# Nanobody mutations against a bacterial resolvase

The target was a bacterial resolvase, or possibly one domain of it, and the binder was a nanobody (VHH).

Target sequence: MVIYAYLRVSSDRQDLHNQRHGILEYANIHALSPIQFIEDTVSGREKWSSRGVGILLTETAQASDVVIFSEVSRMARSTLQVLEMLECCVRRGINVHIAKQGMVLDDSMQSRITATVLGLAAEIERELIVLRTTEALAKRKAEGKTLGRPKGRQSGHKGSRNSQLPS

Starting nanobody: QVQLQESGGGLVQAGGSLRLSCAASGNTFSDGPMGWYRQAPGKEREFVAAITPDGSTLYADSVKGRFTISRDNAKNTVYLQMNSLKPEDTAVYYCASGPRRYWGQGTQVTVSS

The two are predicted to dock like this:
Amino acid sequence: MVIYAYLRVSSDRQDLHNQRHGILEYANIHALSPIQFIEDTVSGREKWSSRGVGILLTETAQASDVVIFSEVSRMARSTLQVLEMLECCVRRGINVHIAKQGMVLDDSMQSRITATVLGLAAEIERELIVLRTTEALAKRKAEGKTLGRPKGRQSGHKGSRNSQLPS
Amino acid sequence: QVQLQESGGGLVQAGGSLRLSCAASGNTFSDGPMGWYRQAPGKEREFVAAITPDGSTLYADSVKGRFTISRDNAKNTVYLQMNSLKPEDTAVYYCASGPRRYWGQGTQVTVSS
Repeated sequence: MVIYAYLRVSSDRQDLHNQRHGILEYANIHALSPIQFIEDTVSGREKWSSRGVGILLTETAQASDVVIFSEVSRMARSTLQVLEMLECCVRRGINVHIAKQGMVLDDSMQSRITATVLGLAAEIERELIVLRTTEALAKRKAEGKTLGRPKGRQSGHKGSRNSQLPS
Repeated sequence: QVQLQESGGGLVQAGGSLRLSCAASGNTFSDGPMGWYRQAPGKEREFVAAITPDGSTLYADSVKGRFTISRDNAKNTVYLQMNSLKPEDTAVYYCASGPRRYWGQGTQVTVSS
């Protein structure tokens, strides 16, 4: 059993210290030691499976290992991706702790049932996104231009602003 | 069948540098992430670093800023540049591919104080 602690690299050094501190406090309270801290190199990619966290959850961590996140917002920028990551961990038998929210997902029967529901919810959300994209494409055909219109105050972002989680 | 061959280990003084190489044969290099693990005497094998085919990286905190993983797709080779080496970096270093299904033979790194 290995205990990994995930750190999302940030240009804000105080943020990195806060992530580390929150995890250390959580681990001390729950007698989780020794911890191997893992730093993810953020490259601007939005898909969790293409980021360093994807390596951690699909390759590095094994069944019965523990992965600690400081908070849900460090996992991914969208609810769909967080759900996908959690489902992946439960199916692989990885015990996930989210320190700020006090959430623990393990390989118990309740967590396996939760993973099934999370996987279905994620699939439904993906299908709804496809339907909305198809409708948006039909409306834009008159312009013959690239996909996308400026969105609110974040007009520089690629894709939809569907994320509920800050990065 | 997939083979991984590590090289570049040796004896070095604390503060020194080494560059490990892992040459892959077969289709392992293009299938997924490649990584480095290490095992010190009497300790469990631990994660060091990993890199995806598209260049995303993951590091153990204990080596971040001192070690750099890289890949050369033309040579099917993954490198681990190890700088500012410490005695606690002493271990056998293993290259791994895919979902940890293929391992190299290991290369000894010894850092003297």

The site comprised the target's Gln36–Asp40 strand, the following loop, and a mostly helical stretch from Ser49 to Thr60. Numbering is sequential along each chain, with no antibody scheme applied. Nothing was measured: all structures and binding effects are computational predictions. The starting nanobody served as the first lead, although it could not be placed confidently on the target.

## 1. Ser30Lys and Asp54Glu

Ser30Lys in CDR1 with Asp54Glu in CDR2 was predicted to be an affinity-enhancing change. The first added a positive charge and the second lengthened an acidic side chain. Neither new residue touched the target consistently, so the contacts did not explain the gain. This mutant became the current lead.

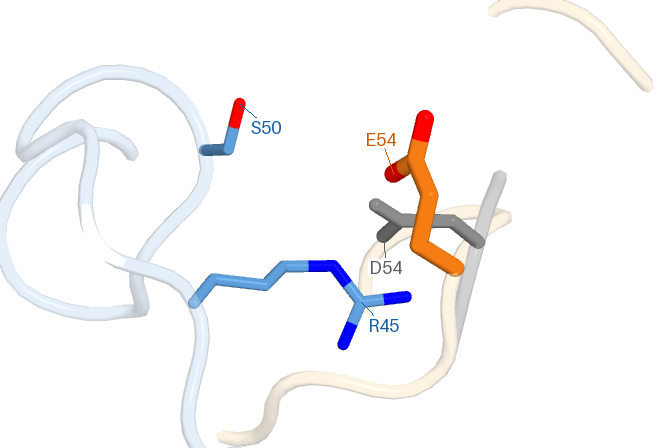
Binder Asp54Glu with target Arg45 and Ser50, showing the old side chain in gray, the new one in orange and target residues in blue. Dashes in these pictures mark polar contacts in a single prediction; a bond that most other predictions lack is treated as absent in the text.

## 2. Ala50Val

Relative to the current lead, Ala50Val in CDR2 reduced predicted binding. The alanine had packed against target Ile55, whereas the mutant had no reliable pose. A larger, branched side chain may have fitted poorly there. Alanine was kept.

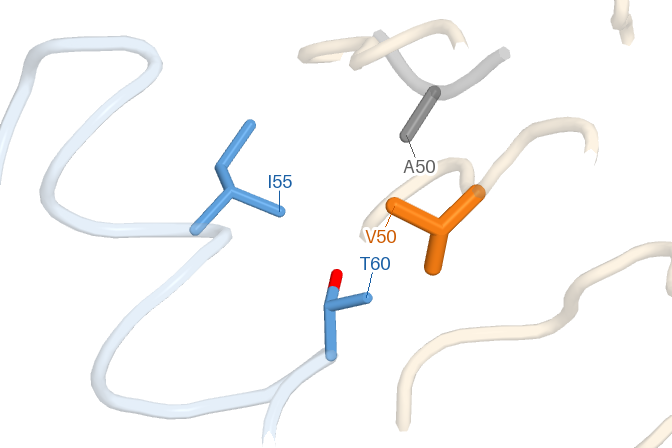
Binder Ala50Val with target Ile55 and Thr60.

## 3. Tyr59Lys and Gly98Leu

Carrying Tyr59Lys in CDR2 and Gly98Leu in CDR3, the nanobody was predicted to be a much weaker binder. Binder Tyr59 had paired backbone to backbone with target Glu39, and binder Gly98 had grazed target Glu59. The mutant could not be placed with confidence. Losing the aromatic ring or stiffening CDR3 could each have been responsible, and both mutations were dropped.

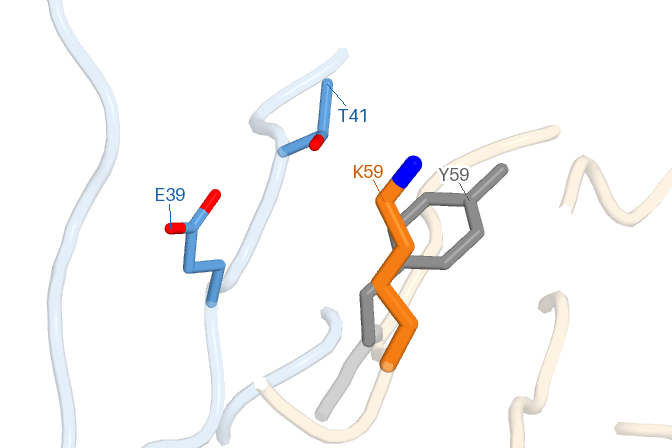
Binder Tyr59Lys with target Glu39 and Thr41.

## 4. Leu58Ala and Arg100Lys

Once Leu58Ala in CDR2 and Arg100Lys in CDR3 were made, the modelled interaction was severely undermined. Binder Leu58 had nestled among target Ile38, Asp40, Gly52, Ile55 and Leu56, while binder Arg100 had rested on target Gln62. No dependable pose remained. Alanine probably left the largely hydrophobic pocket underfilled, though its effect was not isolated. The current lead stood.

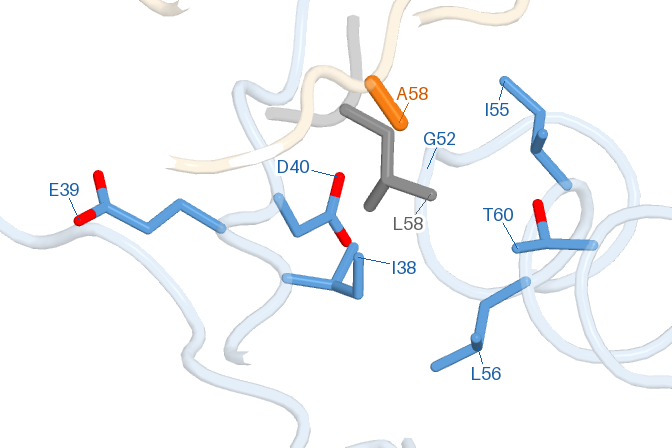
Binder Leu58Ala with target Ile38, Asp40, Gly52, Ile55 and Leu56.

## 5. Thr52Val and Tyr59Phe

Thr52Val and Tyr59Phe, both in CDR2, were expected to lower affinity sharply. The threonine had packed on target Ile55, and the tyrosine's backbone had bonded to target Glu39. Each mutation removed a hydroxyl with little change in shape, yet the pose became uncertain. The old contacts did not explain so large a loss, and neither mutation was retained.

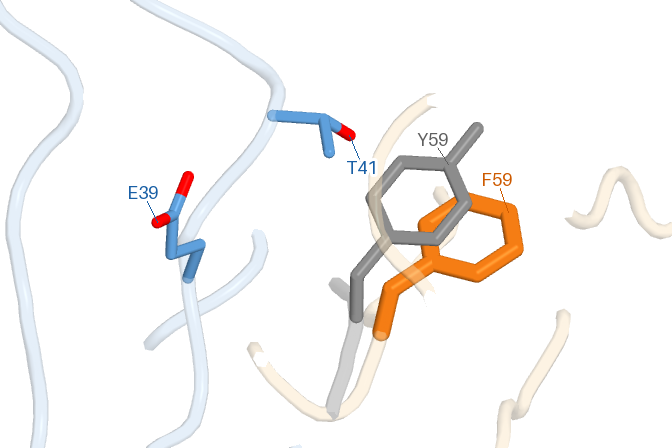
Binder Tyr59Phe with target Glu39 and Thr41.

## 6. Thr52Asp, Glu54Ile, Leu58Asp and Arg100Ser

Introducing Thr52Asp, Glu54Ile, Leu58Asp and Arg100Ser greatly lowered predicted affinity. Binder Glu54 had lacked a steady partner, but the other replaced residues had packed on target Ile55, the Ile38–Leu56 pocket and Gln62, respectively. No credible pose emerged. Burying a carboxylate at binder position 58, near target Asp40, was one plausible cost among several. The set was discarded.

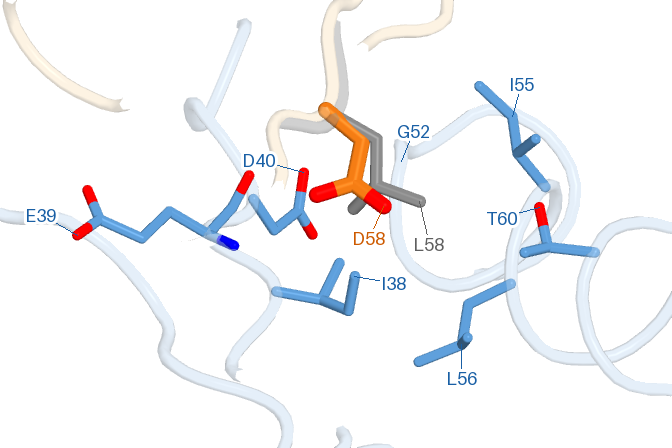
Binder Leu58Asp, with the mutant overlaid on the earlier design's pose, among target Ile38, Asp40, Ile55 and Leu56.

## 7. Thr52Asn

In the modelled complex, Thr52Asn was a strongly affinity-enhancing change. Like threonine, asparagine packed against target Ile55, but it also hydrogen-bonded to the backbone of target Ser50. That bond may have helped, as may the removal of threonine's branch close to the binder backbone. This mutant became the current lead.

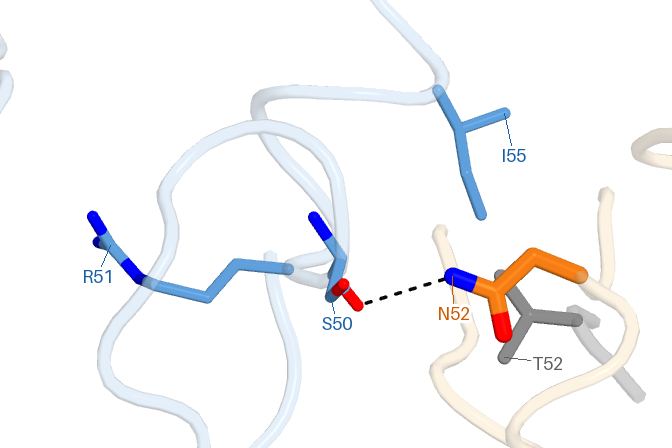
Binder Thr52Asn with target Ser50, Arg51 and Ile55.

## 8. Ser56Phe

The predicted effect of Ser56Phe in CDR2 was to reduce binding. The serine had hydrogen-bonded to the backbone of target Ser50 and packed on Arg51. Phenylalanine lay against target Val42, Glu46, Ser50 and Arg51 but could not make that bond, and binder Glu54 lost a backbone hydrogen bond to target Arg45. Broader packing apparently did not repay the lost polar contacts, so serine stayed.

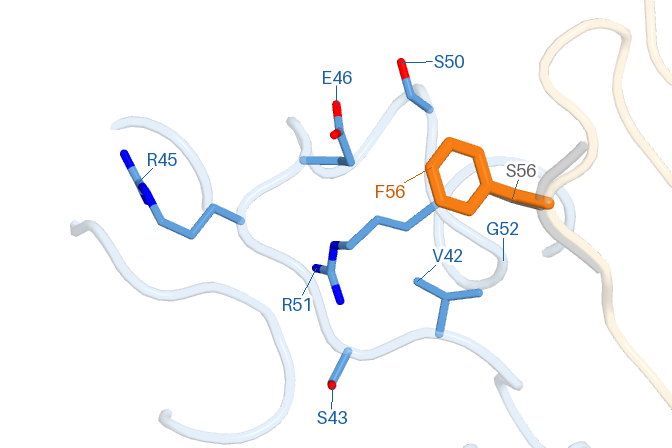
Binder Ser56Phe with target Val42, Arg45, Glu46, Ser50 and Arg51.

## 9. Ser97Arg

With Ser97Arg in CDR3, the nanobody was predicted to bind about as well as the current lead. Both residues only brushed target Glu59. The added positive charge formed no salt bridge, which may explain the lack of benefit. It was not adopted.

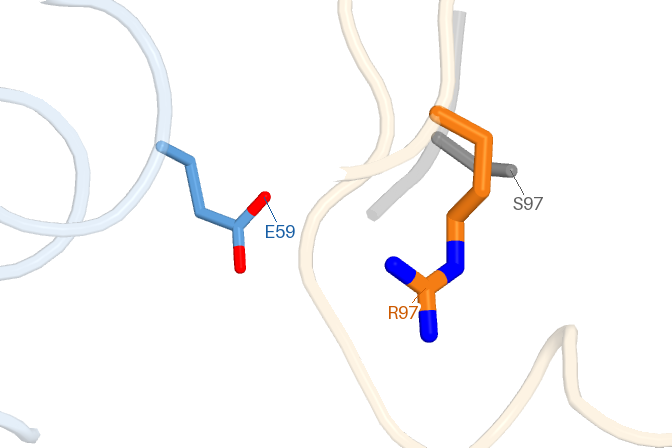
Binder Ser97Arg with target Glu59.

## 10. Ala50Ile and Pro99Arg

Once Ala50Ile in CDR2 and Pro99Arg in CDR3 were made, the computed interaction was greatly weakened. Isoleucine packed on target Ile55, which alanine only grazed in the current lead. Proline had skimmed target Thr58, Glu59 and Gln62; arginine hydrogen-bonded to Thr58 and Gln62 and formed a salt bridge with Glu59, but approached the like charge of target Arg92.

Meanwhile, binder Asn52, Glu54 and Ser56 lost contacts with target Ser50, Arg45 and Arg51, respectively. Disturbed CDR2 seating and charge repulsion may have outweighed the gains. Both mutations were dropped.

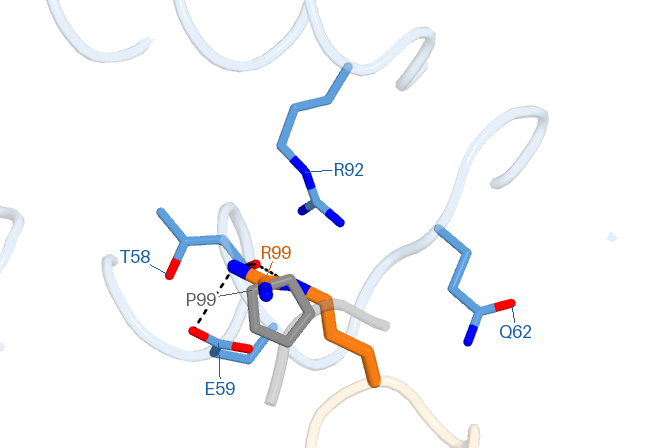
Binder Pro99Arg with target Thr58, Glu59, Gln62 and Arg92.

## 11. Pro33Tyr

Pro33Tyr in CDR1 was expected to leave affinity intact. Proline had packed on target Ile55 and Glu59, whereas tyrosine packed only on Glu59. This position seemed to tolerate a large ring without profiting from it. The current lead was unchanged.

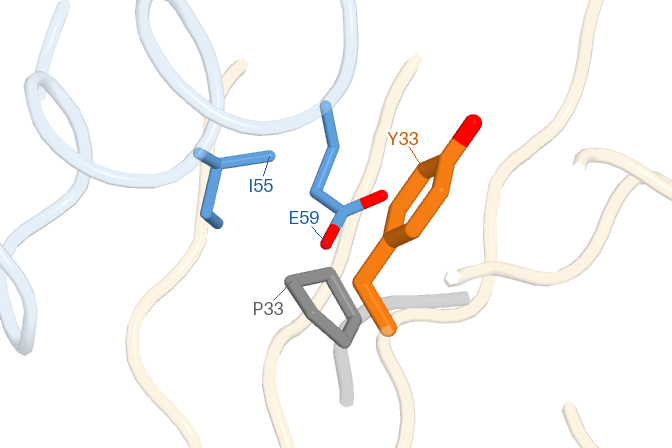
Binder Pro33Tyr with target Ile55 and Glu59.

## 12. Pro33His, Ile51Glu, Ser97Asn and Arg101Leu

Introducing Pro33His, Ile51Glu, Ser97Asn and Arg101Leu lowered predicted affinity substantially. Histidine preserved proline's packing, and binder position 51 still only grazed target Ile55. Asparagine lost serine's faint contact with target Glu59. Leucine gave up binder Arg101's hydrogen bonds to the backbone of target Glu59 and Thr60, along with its packing on Gln62.

That loss was a likely contributor, as was placing a charge at position 51, which usually faces a nanobody's core. None of these mutations was kept.

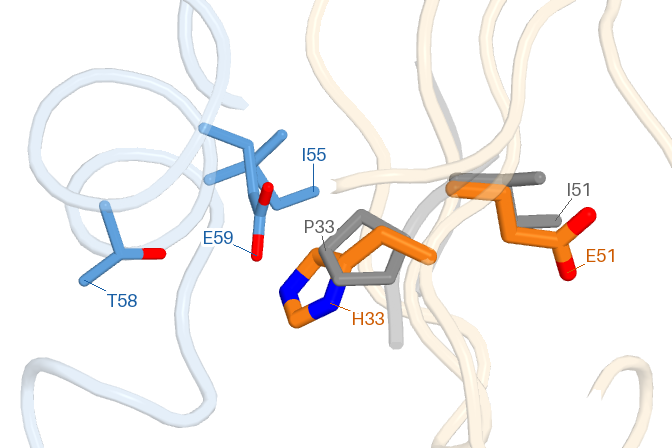
Binder Pro33His and Ile51Glu with target Ile55, Thr58 and Glu59.

## 13. Thr28Ser, Pro33Ser, Leu58Ile and Pro99Lys

Together, Thr28Ser, Pro33Ser, Leu58Ile and Pro99Lys were an affinity-enhancing change in the model. Binder position 28 remained without a steady contact, and isoleucine occupied the same pocket as leucine. Binder Ser33 no longer packed on target Ile55 but hydrogen-bonded to Glu59 through both side chain and backbone, donors that proline lacks. Binder Lys99 packed on the same glutamate, which proline had only skimmed.

Elsewhere, binder Asp61 gained packing on target Glu39, and binder Arg100 gained packing and a hydrogen bond at target Thr60. Closer engagement of the helix may explain the improvement, though no single mutation could be credited. All four entered the current lead.

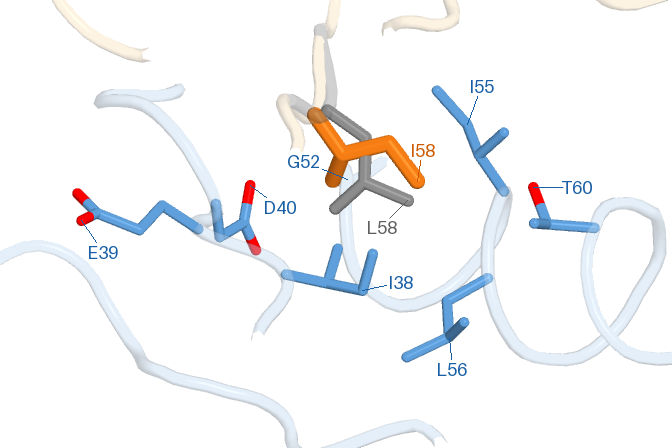
Binder Leu58Ile with target Ile38, Asp40, Gly52, Ile55 and Leu56.

## 14. Ala50Gly and Ile58Phe

Ala50Gly with Ile58Phe reduced predicted binding drastically. The alanine had lightly touched target Ile55 and the isoleucine had filled the pocket, but the mutant had no trustworthy pose. The ring may have been too bulky, or glycine may have loosened the binder's strand. The current lead was retained.

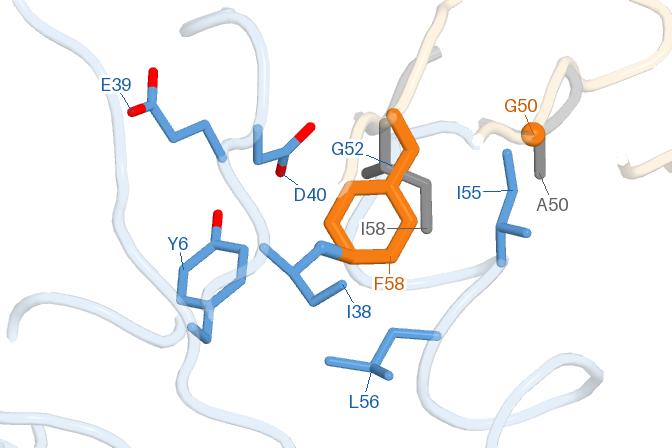
Binder Ile58Phe and Ala50Gly with target Tyr6, Ile38, Asp40, Ile55 and Leu56.

## 15. Thr57Ile and Lys99His

Carrying Thr57Ile in CDR2 and Lys99His in CDR3, the nanobody was predicted to bind much like the current lead. Isoleucine traded threonine's side-chain hydrogen bond with target Thr41 for packing, while the backbone bonds persisted. Histidine kept lysine's packing on target Glu59 and added hydrogen bonds to it and to Thr58, but binder Asp61 lost its packing on target Glu39. Gains and losses may have cancelled, and the pair was not adopted.

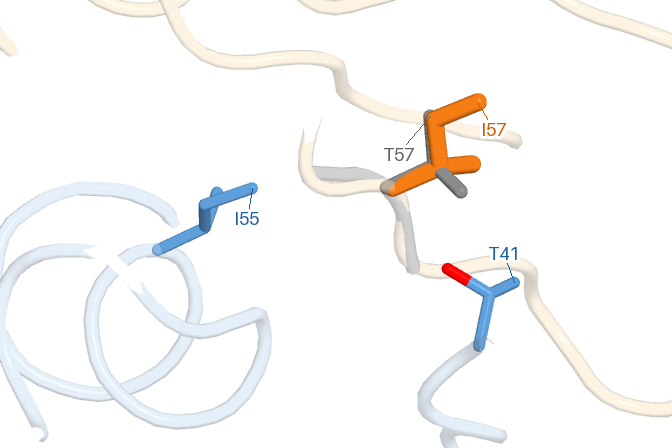
Binder Thr57Ile with target Thr41 and Ile55.

## 16. Gly32Arg and Ile58Val

Once Gly32Arg in CDR1 and Ile58Val in CDR2 were made, the modelled interaction was preserved. Glycine had grazed target Glu59, and arginine found no steady partner. Valine kept the pocket contacts except target Leu56. Binder Glu54 gained packing on target Ser50, while binder Lys99 lost it on target Glu59. The pocket seemed to accept a slightly smaller aliphatic residue, but neither mutation was carried forward.

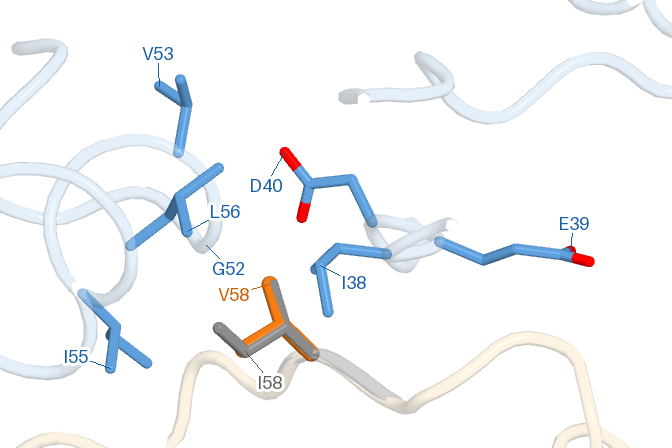
Binder Ile58Val with target Ile38, Asp40, Gly52, Ile55 and Leu56.

## 17. Thr57Lys

Thr57Lys was expected to leave affinity essentially unchanged. The side-chain hydrogen bond to target Thr41 disappeared, as did binder Glu54's packing on target Arg45, but the backbone bonds to Thr41 held. This suggested that binder position 57 worked mainly through its backbone. Threonine stayed.

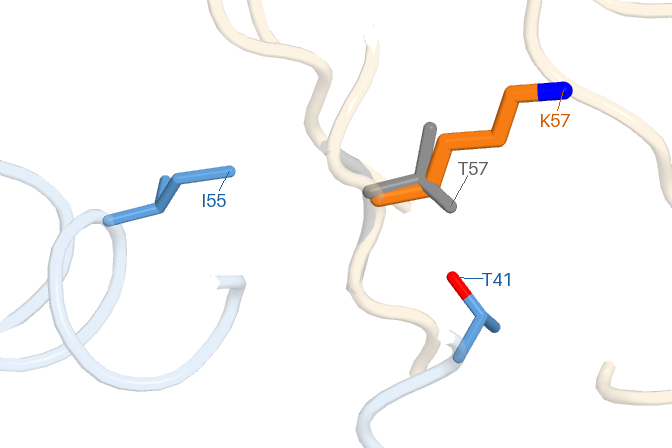
Binder Thr57Lys with target Thr41 and Ile55.

## 18. Asn52Ser and Thr57Met

Introducing Asn52Ser and Thr57Met kept predicted affinity about level. Serine still packed on target Ile55 but lacked asparagine's bond to target Ser50, so that bond appeared dispensable in this combination. Methionine retained the backbone bonds to target Thr41 and replaced the hydroxyl's bond with packing. Binder Ser33 lost its packing on target Glu59. The current lead stood.

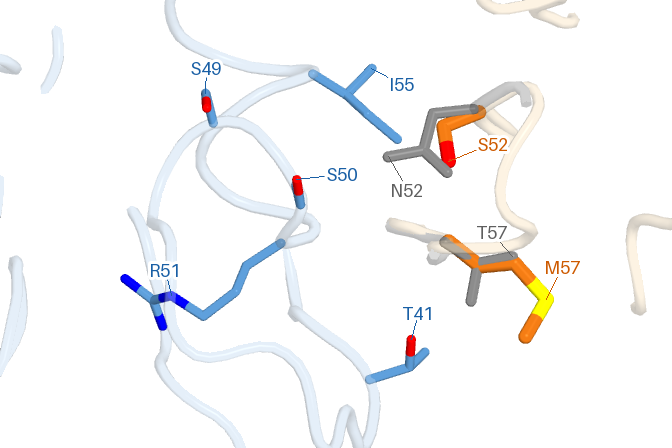
Binder Thr57Met and Asn52Ser with target Thr41, Ser50, Arg51 and Ile55.

## The best design

Mutant 13 was the overall best, with a confidently modelled interface and far better predicted binding than the start. It carried Thr28Ser, Ser30Lys, Pro33Ser, Thr52Asn, Asp54Glu, Leu58Ile and Pro99Lys.

Final nanobody: QVQLQESGGGLVQAGGSLRLSCAASGNSFKDGSMGWYRQAPGKEREFVAAINPEGSTIYADSVKGRFTISRDNAKNTVYLQMNSLKPEDTAVYYCASGKRRYWGQGTQVTVSS

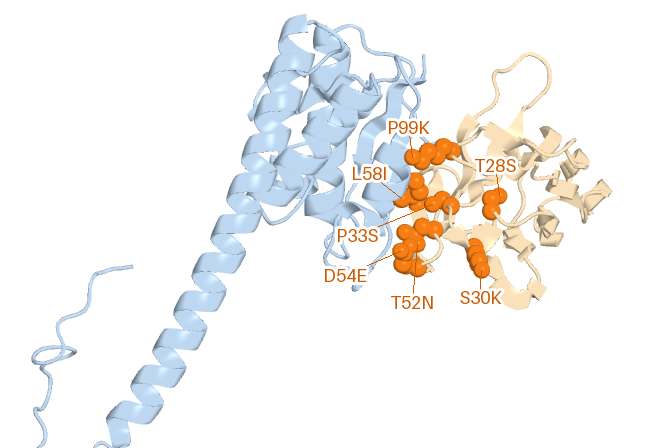
The whole final complex, with the target in pale blue, the binder in pale orange and side chains that differ from the start as orange spheres.

## What this target wants from a binder

The predictions favored an interface centred on CDR2. Binder Thr57, Tyr59 and framework Asp61 paired their backbones with target Thr41, Glu39 and Phe37, respectively, and position 57 accepted varied side chains. Binder position 58 suited a medium aliphatic residue (isoleucine, leucine or valine) in the pocket lined by target Ile38, Ile55 and Leu56. Small polar residues were favored nearby: asparagine or serine at binder position 52, and serine at 56.

Along the target helix, the favored design placed binder Ser33 and Lys99 against Glu59, and binder Arg100 against Thr60 and Gln62. In the framework, Phe47 packed on target Ile38 and Thr60, while Asp61 and Lys64 formed salt bridges with target Arg20 and Glu39, respectively; these positions were never varied.

The predictions disfavored valine at binder position 50 and phenylalanine at 56. Alanine, aspartate or phenylalanine at 58, and replacements of Tyr59, Arg100 or Arg101, appeared only in combinations that fared poorly, so the case against each was less certain. Extra contacts alone did not ensure better predicted binding, particularly when existing CDR2 hydrogen bonds were lost.